The target is a zinc/iron-chelating domain-containing protein from Candidatus Woesearchaeota, or possibly one domain of it: MKQEKFETENIVSVMISKNTPEEEVEKLGKECTRCNHCCRIDSGILFEDDVTRIADWMRLPRDEFIKNYLDPHERFNTKCWKLKQIKEDNKPYGRCILLDETGCSVHEIKPKYCRLLSTVSRHGQQLAVWFALNYFVNPDDPESIRQWAQYTKTHPTIPGGKLHELVQDRERLQRILNYEE

The starting design is a helical minibinder of 92 residues: SLQEMVTEAALELRRLIEEFDKVLEKVHKDEDISEEVLKEIKRKLEELIERAERIKKNPDLTPEQREFVERIILLAKYAKYDVEQLLYIFFN

Backbone model:
């Protein structure tokens, strides 16, 4: 008997790729139960539309929100903002500035990053890689690709996220990795 | 047989994911979780990855078996990373 359909439907029920639609990714990330574990050790990443939306919701001028709540941040040569972390006891991590005793104070309008990702989930790494590939990694930017190459030396990627899948022209990819672009 | 080895790896991955899901259920209920259970899941995932990598090197794999073994490896690596995140959050 041919074993063409191995019992994969029970084992690998979820494998996402770079091209998995955001709506499907969001379904996988809806595991936030407000347990706050992620928020105690890290903070969210905000894009410009998140900044505007959250500042408005908090009834703060945009510049005041940026000054008091955000730090400039960069991932894979893409600029963004990161919510400040409150660090205690000289630890390298700290709780998100928007976490209070009742939970995330902006839970209803969470940053896109926080809506799509949870580090206490069954799919945490896949979701993080998907997000990076769709919101930070820019194949038209050689430095973004070089940073992704460095990242994938120590982290698995998802289908569609390999260097040759992001930059299909082999000679161009080699020039990028050799800093000739 | 080679197919039996692939099947065994897949079933072990499923079992380890199910064990991890049990730990996540406790996390979401704010119940105590065991560092030793997480370390054991991690160790078994590492062994599974090594075993699956050896299977992948077999030249007799069909293209379908090779693709499936590669998928097992990738998912095991993701599961390992997710276990490591819980270890970091709760026991670092």
């Amino acid at each position: 008997m041919k074993q063409e359909k191995f019992e994969t439907e029970n084992i690998v029920s979820v494998m996402i790729s770079k091209n998995t639609p955001e709506e499907e990714v969001e379904k996988l990330g809806k595991e936030c139960t407000r347990c706050n574990h992620c928020c105690r050790i890290d903070s969210g990443i905000l894009f410009e539309d998140d900044v505007t939306r959250i500042a408005d919701w908090m009834r703060l001028p945009r510049d005041e929100f940026i000054k008091n709540y955000l730090d400039p941040h960069e991932r894979f040569n893409t600029k963004c903002w990161k919510l400040k972390q409150i660090k205690e006891d000289n630890k390298p991590y700290g709780r998100c500035i928007l976490l209070d005793e009742t939970g995330c104070s902006v839970h209803e309008i969470k940053p896109k990053y926080c809506r799509l990702l949870s580090t206490v989930s069954r799919h945490g790494q896949q979701l993080a890689v998907w997000f990076a590939l769709n919101y930070f990694v820019n194949p038209d930017d050689p430095e973004s690709i070089r940073q992704w190459a460095q990242y994938t030396k120590t982290h698995p990627t998802i289908p569609g996220g390999k260097l040759h899948e992001l930059v299909q022209d082999r000679e161009r990819l080699q020039r990028i990795l050799n800093y000739e672009e | 047989s080679l197919q039996e080895m692939v099947t065994e790896a897949a079933l072990e991955l499923r079992r380890l994911i199910e064990e991890f899901d049990k730990v996540l259920e406790k996390v979401h209920k704010d119940e105590d979780i065991s560092e030793e259970v997480l370390k054991e899941i991690k160790r078994k995932l590492e062994e599974l990855i090594e075993r699956a990598e050896r299977i992948k090197k077999n030249p007799d794999l069909t293209p379908e078996q090779r693709e499936f073994v590669e998928r097992i490896i990738l998912l095991a690596k993701y599961a390992k990373y997710d276990v490591e995140q819980l270890l970091y959050i709760f026991f670092n």

The binder meets the site with its first and third helices. The first runs from target Ile11 to the target loop spanning Val120 to Arg122, where binder Asp21 forms a salt bridge with the arginine. The third stretches from target Thr8 and Met15, past Gln125 and Pro156, to His37 and Ile41.

Every structure and binding effect here is a computed estimate, and none has been measured. Each candidate carries swaps in the binder and is compared with the template, the best design so far.

What Thr7Asp and Phe68Tyr do, basically, is leave predicted binding about as it was. Binder position 7 has no steady partner either way, while the ring at 68 trades target Thr8 for Phe6. One contact seems simply to replace another, and the starting design remains the template.

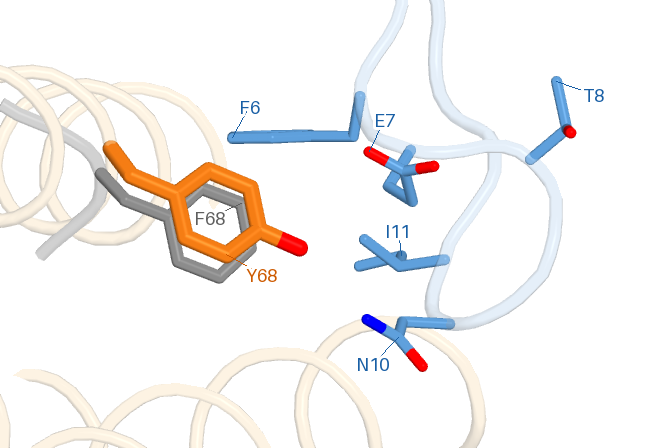
Phe68Tyr near target Phe6, Thr8 and Ile11, with the old side chain gray, the new one orange and target residues blue. These views use one predicted model apiece and draw its polar contacts as dashes; a bond that most other predictions lack is treated as absent in the text.

The Arg14Gln and Phe68Leu variant, set against the template, is predicted to be a roughly equivalent binder. Position 14 moves from target Ile11 to Phe6, and the smaller leucine at 68 loses target Thr8. The original ring there looks dispensable, but neither swap is kept.

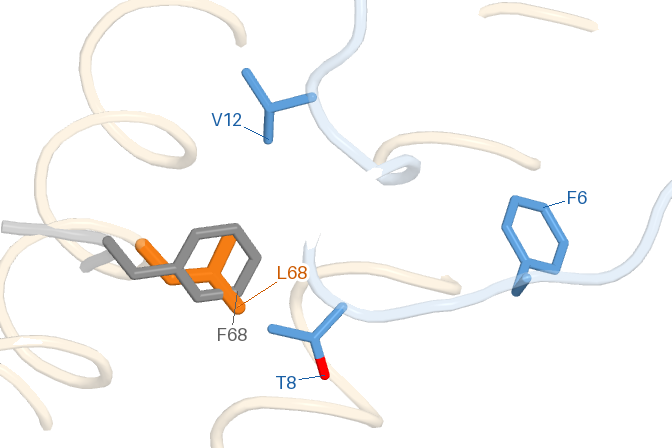
Phe68Leu with target Phe6, Thr8 and Val12.

With Ala10Phe and Leu75Ile, the binder's modelled hold on the target loosens. The new phenylalanine reaches target Val12, and isoleucine still touches target Met15, but binder Arg14, Phe68 and Arg71 lose contacts with the target's Ile11, Thr8 and Val12, respectively. Added bulk may be pushing this end of the interface apart, though either swap could be responsible.

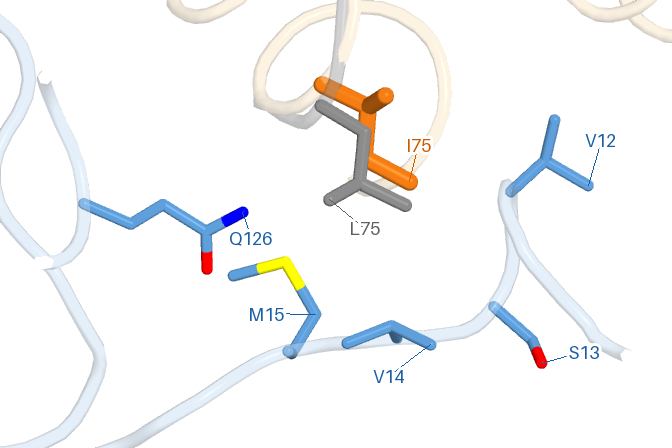
Leu75Ile beside target Val12, Met15 and Gln126.

Were the binder to take on Asp82Thr and Gln85Glu, the expected result would be a loss of binding. Binder Asp82 hydrogen-bonds to the backbone of target Gln125, whereas the short, branched threonine only grazes that region. Glu85 also gives up a faint contact with target Thr119. The missing hydrogen bond is a plausible cause.

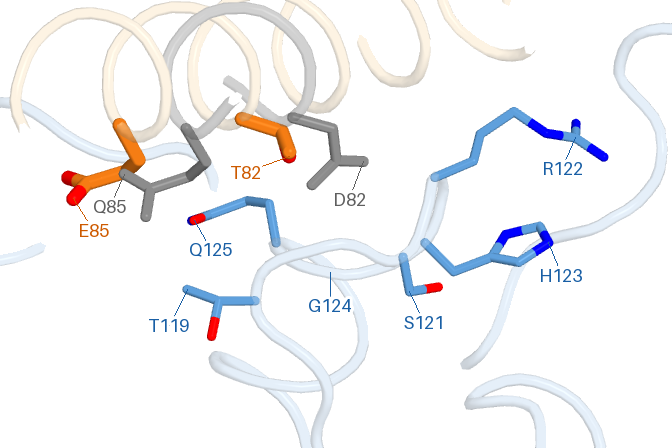
Asp82Thr and Gln85Glu facing target Thr119, Arg122 and Gln125.

From what the model says, Tyr78Glu with Leu86Met likely diminishes binding severely. In the template, binder Tyr78 lies against target Gln125, Gln126, Pro156 and Ile158 and hydrogen-bonds to the nearby backbone, while Leu86 touches target Val120. The candidate cannot be placed reliably, so its contacts are unknown. Burying a charge in the tyrosine's place could be costly, but Leu86Met may share the blame.

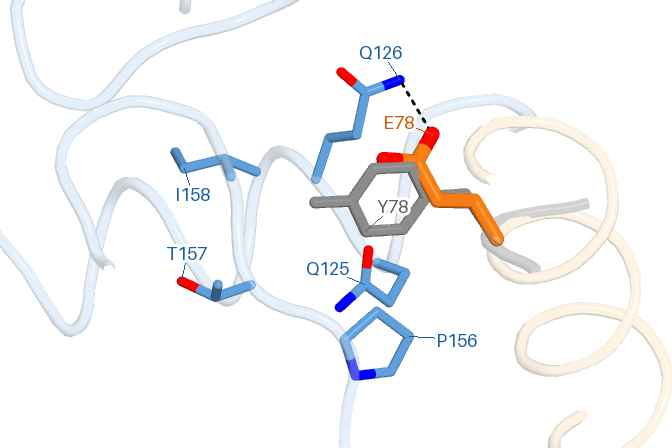
Tyr78Glu among target Gln125, Gln126, Pro156 and Ile158.

Following Phe68Met and Arg71Lys, the binder is expected to bind about as tightly as the template. The flexible methionine keeps target Thr8 and adds Glu9 and Val12, while lysine preserves the arginine's contacts with target Val12 and Met15. Elsewhere, binder Tyr88 loses target Ile41. Wider contact at one position need not bring a net gain, and the template stands.

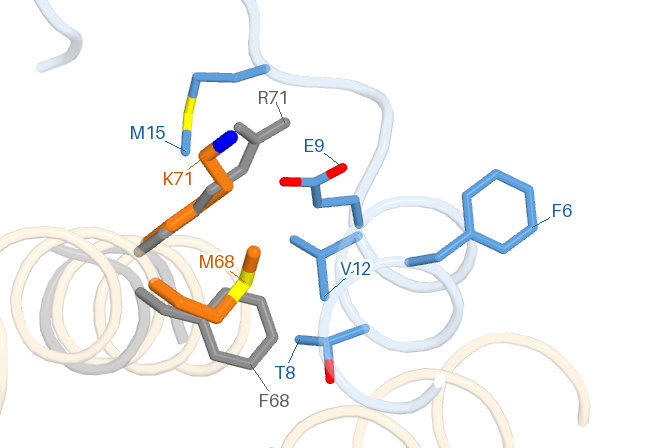
Phe68Met and Arg71Lys with target Thr8, Glu9, Val12 and Met15.

What Ile17Glu and Phe68Met do is boost predicted binding. Isoleucine at 17 merely rests against target Arg122. Glutamate keeps that contact, pairs with the arginine's positive charge and hydrogen-bonds to target Ser13. Binder Met68 makes the same contacts as in the previous candidate, which points to Glu17 as the likelier source of the gain, although it is never tested alone. Both swaps enter the template.

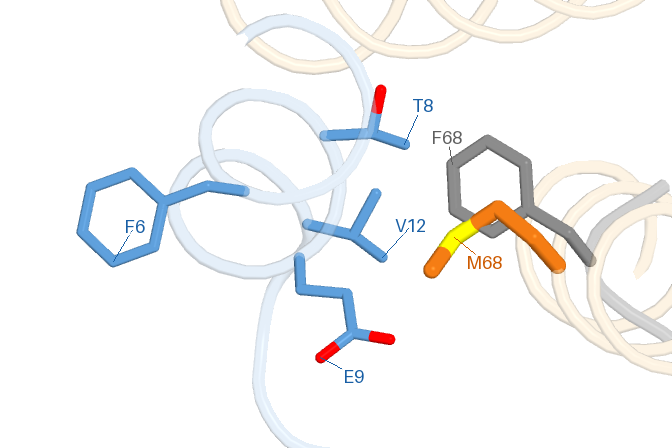
Phe68Met alongside target Thr8, Glu9 and Val12.

The variant with Glu4Gln, Phe20Leu, Leu24Tyr and Tyr81Glu is, by prediction, about the template's equal. Binder position 4 still has no steady partner, Leu20 settles against target Arg122, and Tyr24 covers the same target loop as the leucine did. Glu81 retains the tyrosine's contacts with target Gln125 and Pro156, suggesting that a ring is unnecessary there. Binder Asp82 gains a salt bridge to target Arg122, yet nothing is carried forward.

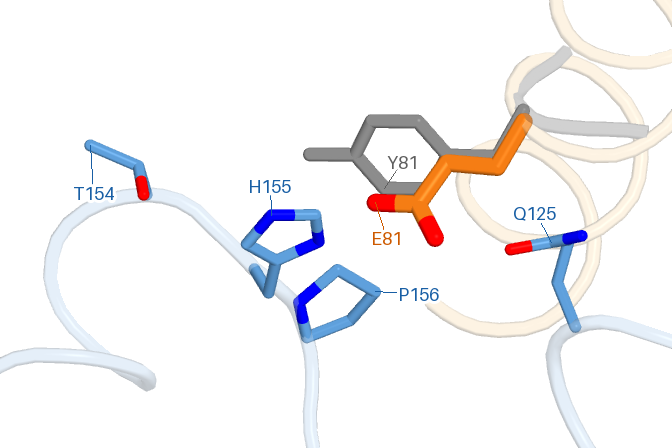
Tyr81Glu next to target Gln125, His155 and Pro156.

With Arg14Lys and Tyr81Met, the computed hold on the target tightens. Lysine touches target Ile11 just as arginine did, and methionine takes over the tyrosine's place against target Gln125 and Pro156. These slimmer side chains may fit more comfortably, but the unchanged contacts do not explain the gain. This candidate becomes the template.

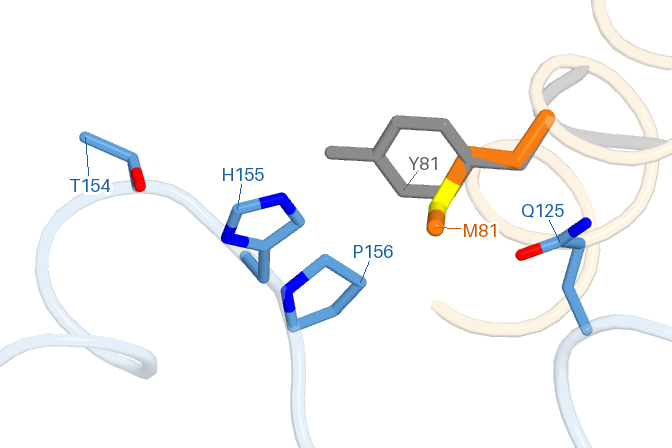
Tyr81Met next to target Gln125, His155 and Pro156.

Were the binder to adopt Ala10Gly and Leu75Glu, the predicted result would be no real change in binding. Position 10 stays in only faint contact. Position 75 leaves target Met15 to touch Val12 and hydrogen-bond to Gln126, while binder Thr7 and Met68 lose their contacts with target Thr8. Gains and losses appear to cancel, so the template stays.

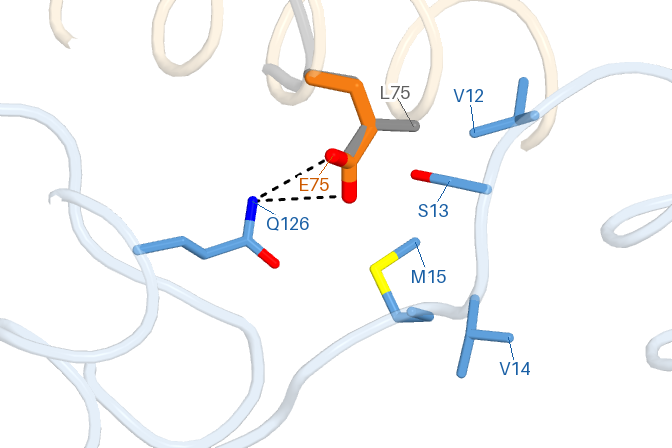
Leu75Glu amid target Val12, Met15 and Gln126.

According to the model, Asp30Tyr with Leu75His likely has little effect on binding. Tyr30, in a binder loop, exchanges a hydrogen bond to target His37 for bonds to target Arg40 and the Cys35 backbone. His75 keeps target Met15 and adds hydrogen bonding to Ser13. However, binder Leu24 and Val27 lose target Val120, and binder Glu67 nears the like-charged target Glu9. These costs may offset the new bonds, and neither swap is retained.

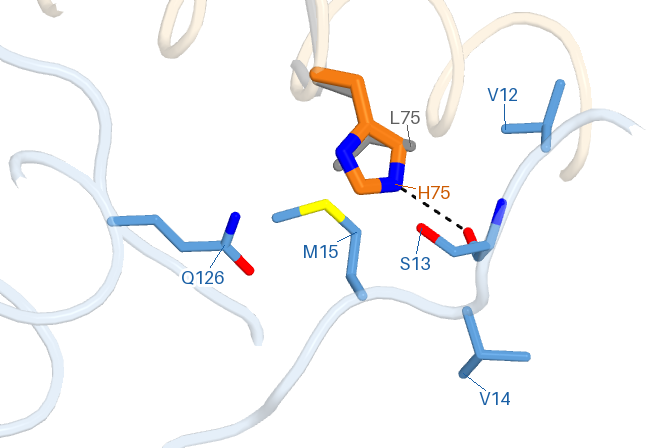
Leu75His beside target Ser13 and Met15.

Following Tyr78Met, Asp82Gln, Gln85Asn and Leu86Val, the binder is predicted to bind more tightly. Met78 gives up the tyrosine's hydrogen bonds but still lies against target Gln125, Gln126, Pro156 and Thr157. Gln82, longer than aspartate, bonds to the backbone of both Ser121 and Gln125 on the target. Asn85 also hydrogen-bonds to target Gln125, while the smaller Val86 withdraws from target Val120. The richer polar network may drive the gain, but the swaps act together, and all four join the template.

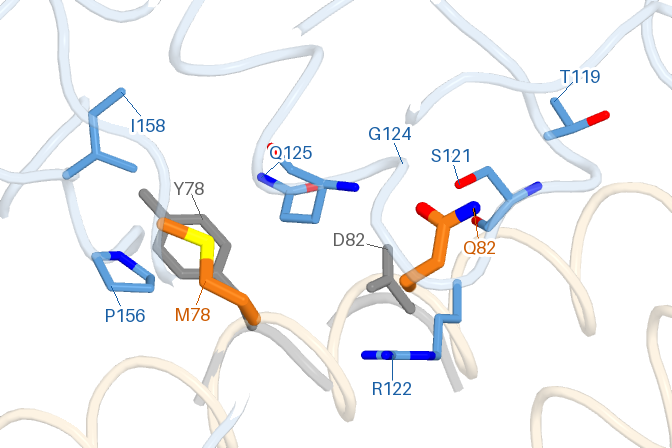
Tyr78Met and Asp82Gln around target Ser121, Gln125 and Pro156.

What Phe20Tyr, Leu24Glu, Val27Ser and Met78Tyr do, in the prediction, is reduce binding. Tyr20 hydrogen-bonds to the backbone of target Val120, Glu24 pairs with target Lys30, and the restored Tyr78 recovers its backbone bonds. Yet Glu24 loses the leucine's contact with target Arg122, and Ser27 gives up the valine's snug fit against target Thr33, Cys35 and Val120. The new polar contacts may not repay the lost nonpolar ones.

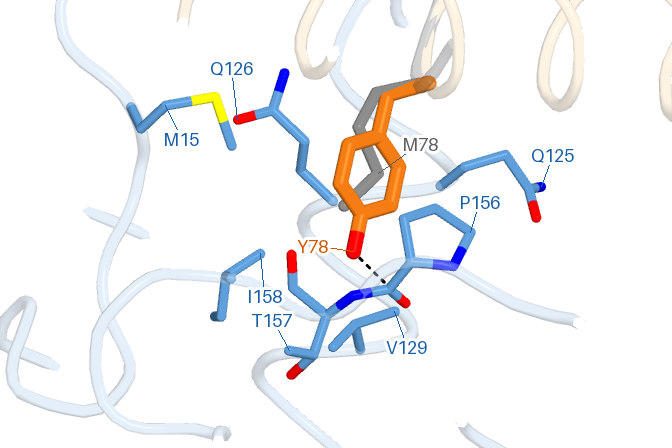
Met78Tyr with target Gln125, Gln126, Pro156 and Thr157.

Set against the template, the variant carrying Glu17Gln, Asp21Ala, Val27Ala and Ile89Leu is a weaker binder in the model. Neutralizing binder positions 17 and 21 removes both salt bridges to target Arg122. Ala27 only brushes the target, and Leu89 keeps target His37, Cys38 and Ile41 but loses Thr119. The lost charge pairing is a natural suspect, though the thinner packing could matter too.

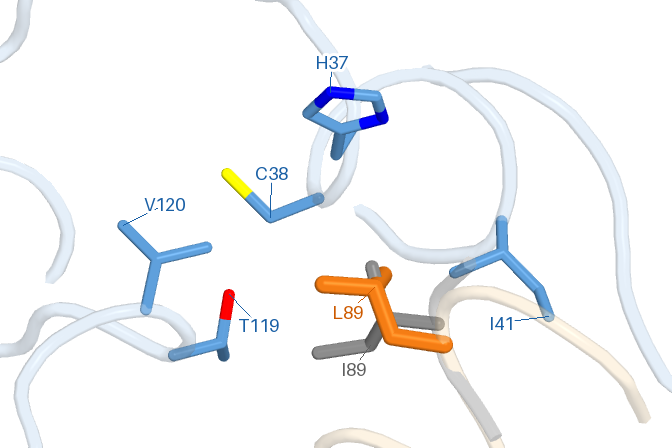
Ile89Leu near target His37, Cys38, Ile41 and Thr119.

With Lys14Val, Leu74Phe, Leu75Asn and Phe90Leu, the predicted grip loosens. Val14 still meets target Ile11, and Phe74 keeps target Met15 while trading Pro156 for Gln126 and Ile158. Asn75 drops away from target Met15, and Leu90 loses target Cys35. Since the earlier Glu75 candidate also leaves that methionine without a net penalty, this one lost contact is an incomplete explanation.

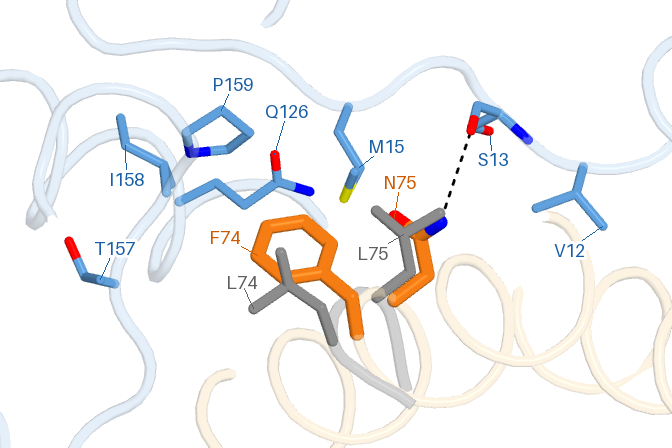
Leu74Phe and Leu75Asn facing target Met15, Gln126 and Ile158.

Should the binder take on Leu24Met and Leu75Phe, the computed result would be a loss of binding. Met24 keeps target Val120 and Arg122 but loses Ser121. Phe75 adds target Val12 to its Met15 contact, while binder Thr7 and Glu64 part from target Thr8 and Lys5. The larger ring may shift this end of the binder, although the contacts do not settle which swap is at fault.

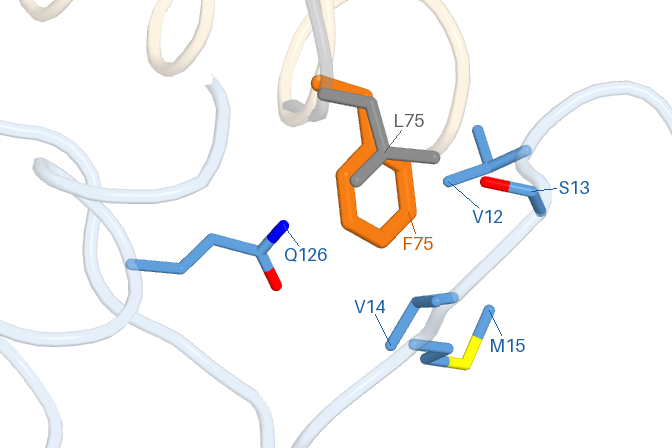
Leu75Phe against target Val12 and Met15.

From what the model says, Val6Ile with Gln82Asn likely diminishes binding. Binder position 6 only skims target Thr8 in either form. Asparagine, one carbon shorter than glutamine, keeps the bond to the target Gln125 backbone but switches from Ser121 to Arg122 and no longer nestles against Gly124. Binder Asn85 also loses its bond to target Gln125. Side-chain length at 82 therefore seems to matter, and the template is retained.

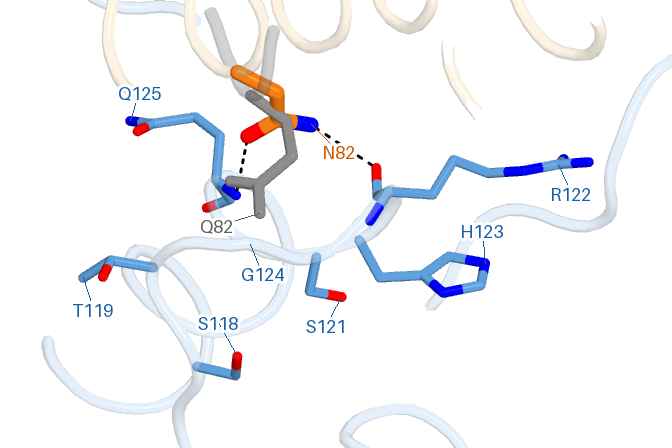
Gln82Asn beside target Ser121, Arg122, Gly124 and Gln125.

The best design overall carries Arg14Lys, Ile17Glu, Phe68Met, Tyr78Met, Tyr81Met, Asp82Gln, Gln85Asn and Leu86Val. It is predicted to bind far better than the starting design, with a confidently modelled interface: SLQEMVTEAALELKRLEEEFDKVLEKVHKDEDISEEVLKEIKRKLEELIERAERIKKNPDLTPEQREMVERIILLAKMAKMQVENVLYIFFN

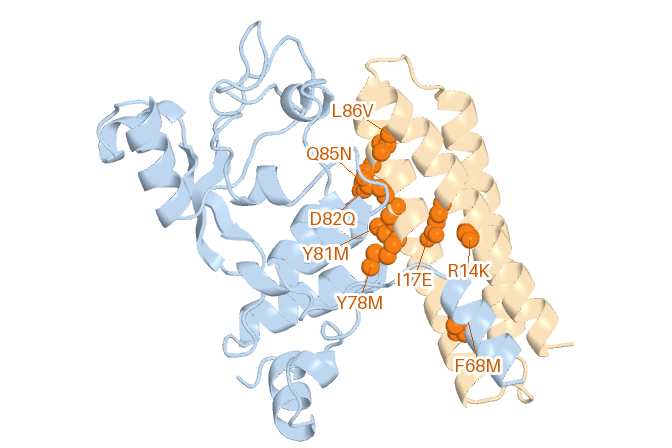
The final complex, with the target pale blue, the binder pale orange and side chains that differ from the start as orange spheres.

For this target, the predictions favor acidic side chains at binder positions 17 and 21, paired with target Arg122, and nonpolar ones such as Leu24 and Val27 against target Val120. They favor glutamine at 82, long enough to span the target backbone at Ser121 and Gln125, supported by asparagine at 85. Methionines at 78 and 81 suit the surface around target Gln125 and Pro156, while Ile89 and Phe90 cover the patch around target His37. Binder position 68 tolerates several side chains, and nothing tried at 75 improves on leucine against target Met15.

The predictions disfavor candidates with glutamate at 78, threonine or asparagine at 82, a smaller residue at 27, neutral residues at both 17 and 21, or phenylalanine at 10 or 75. Each warning comes from combined swaps, so it marks a risk without proving a cause.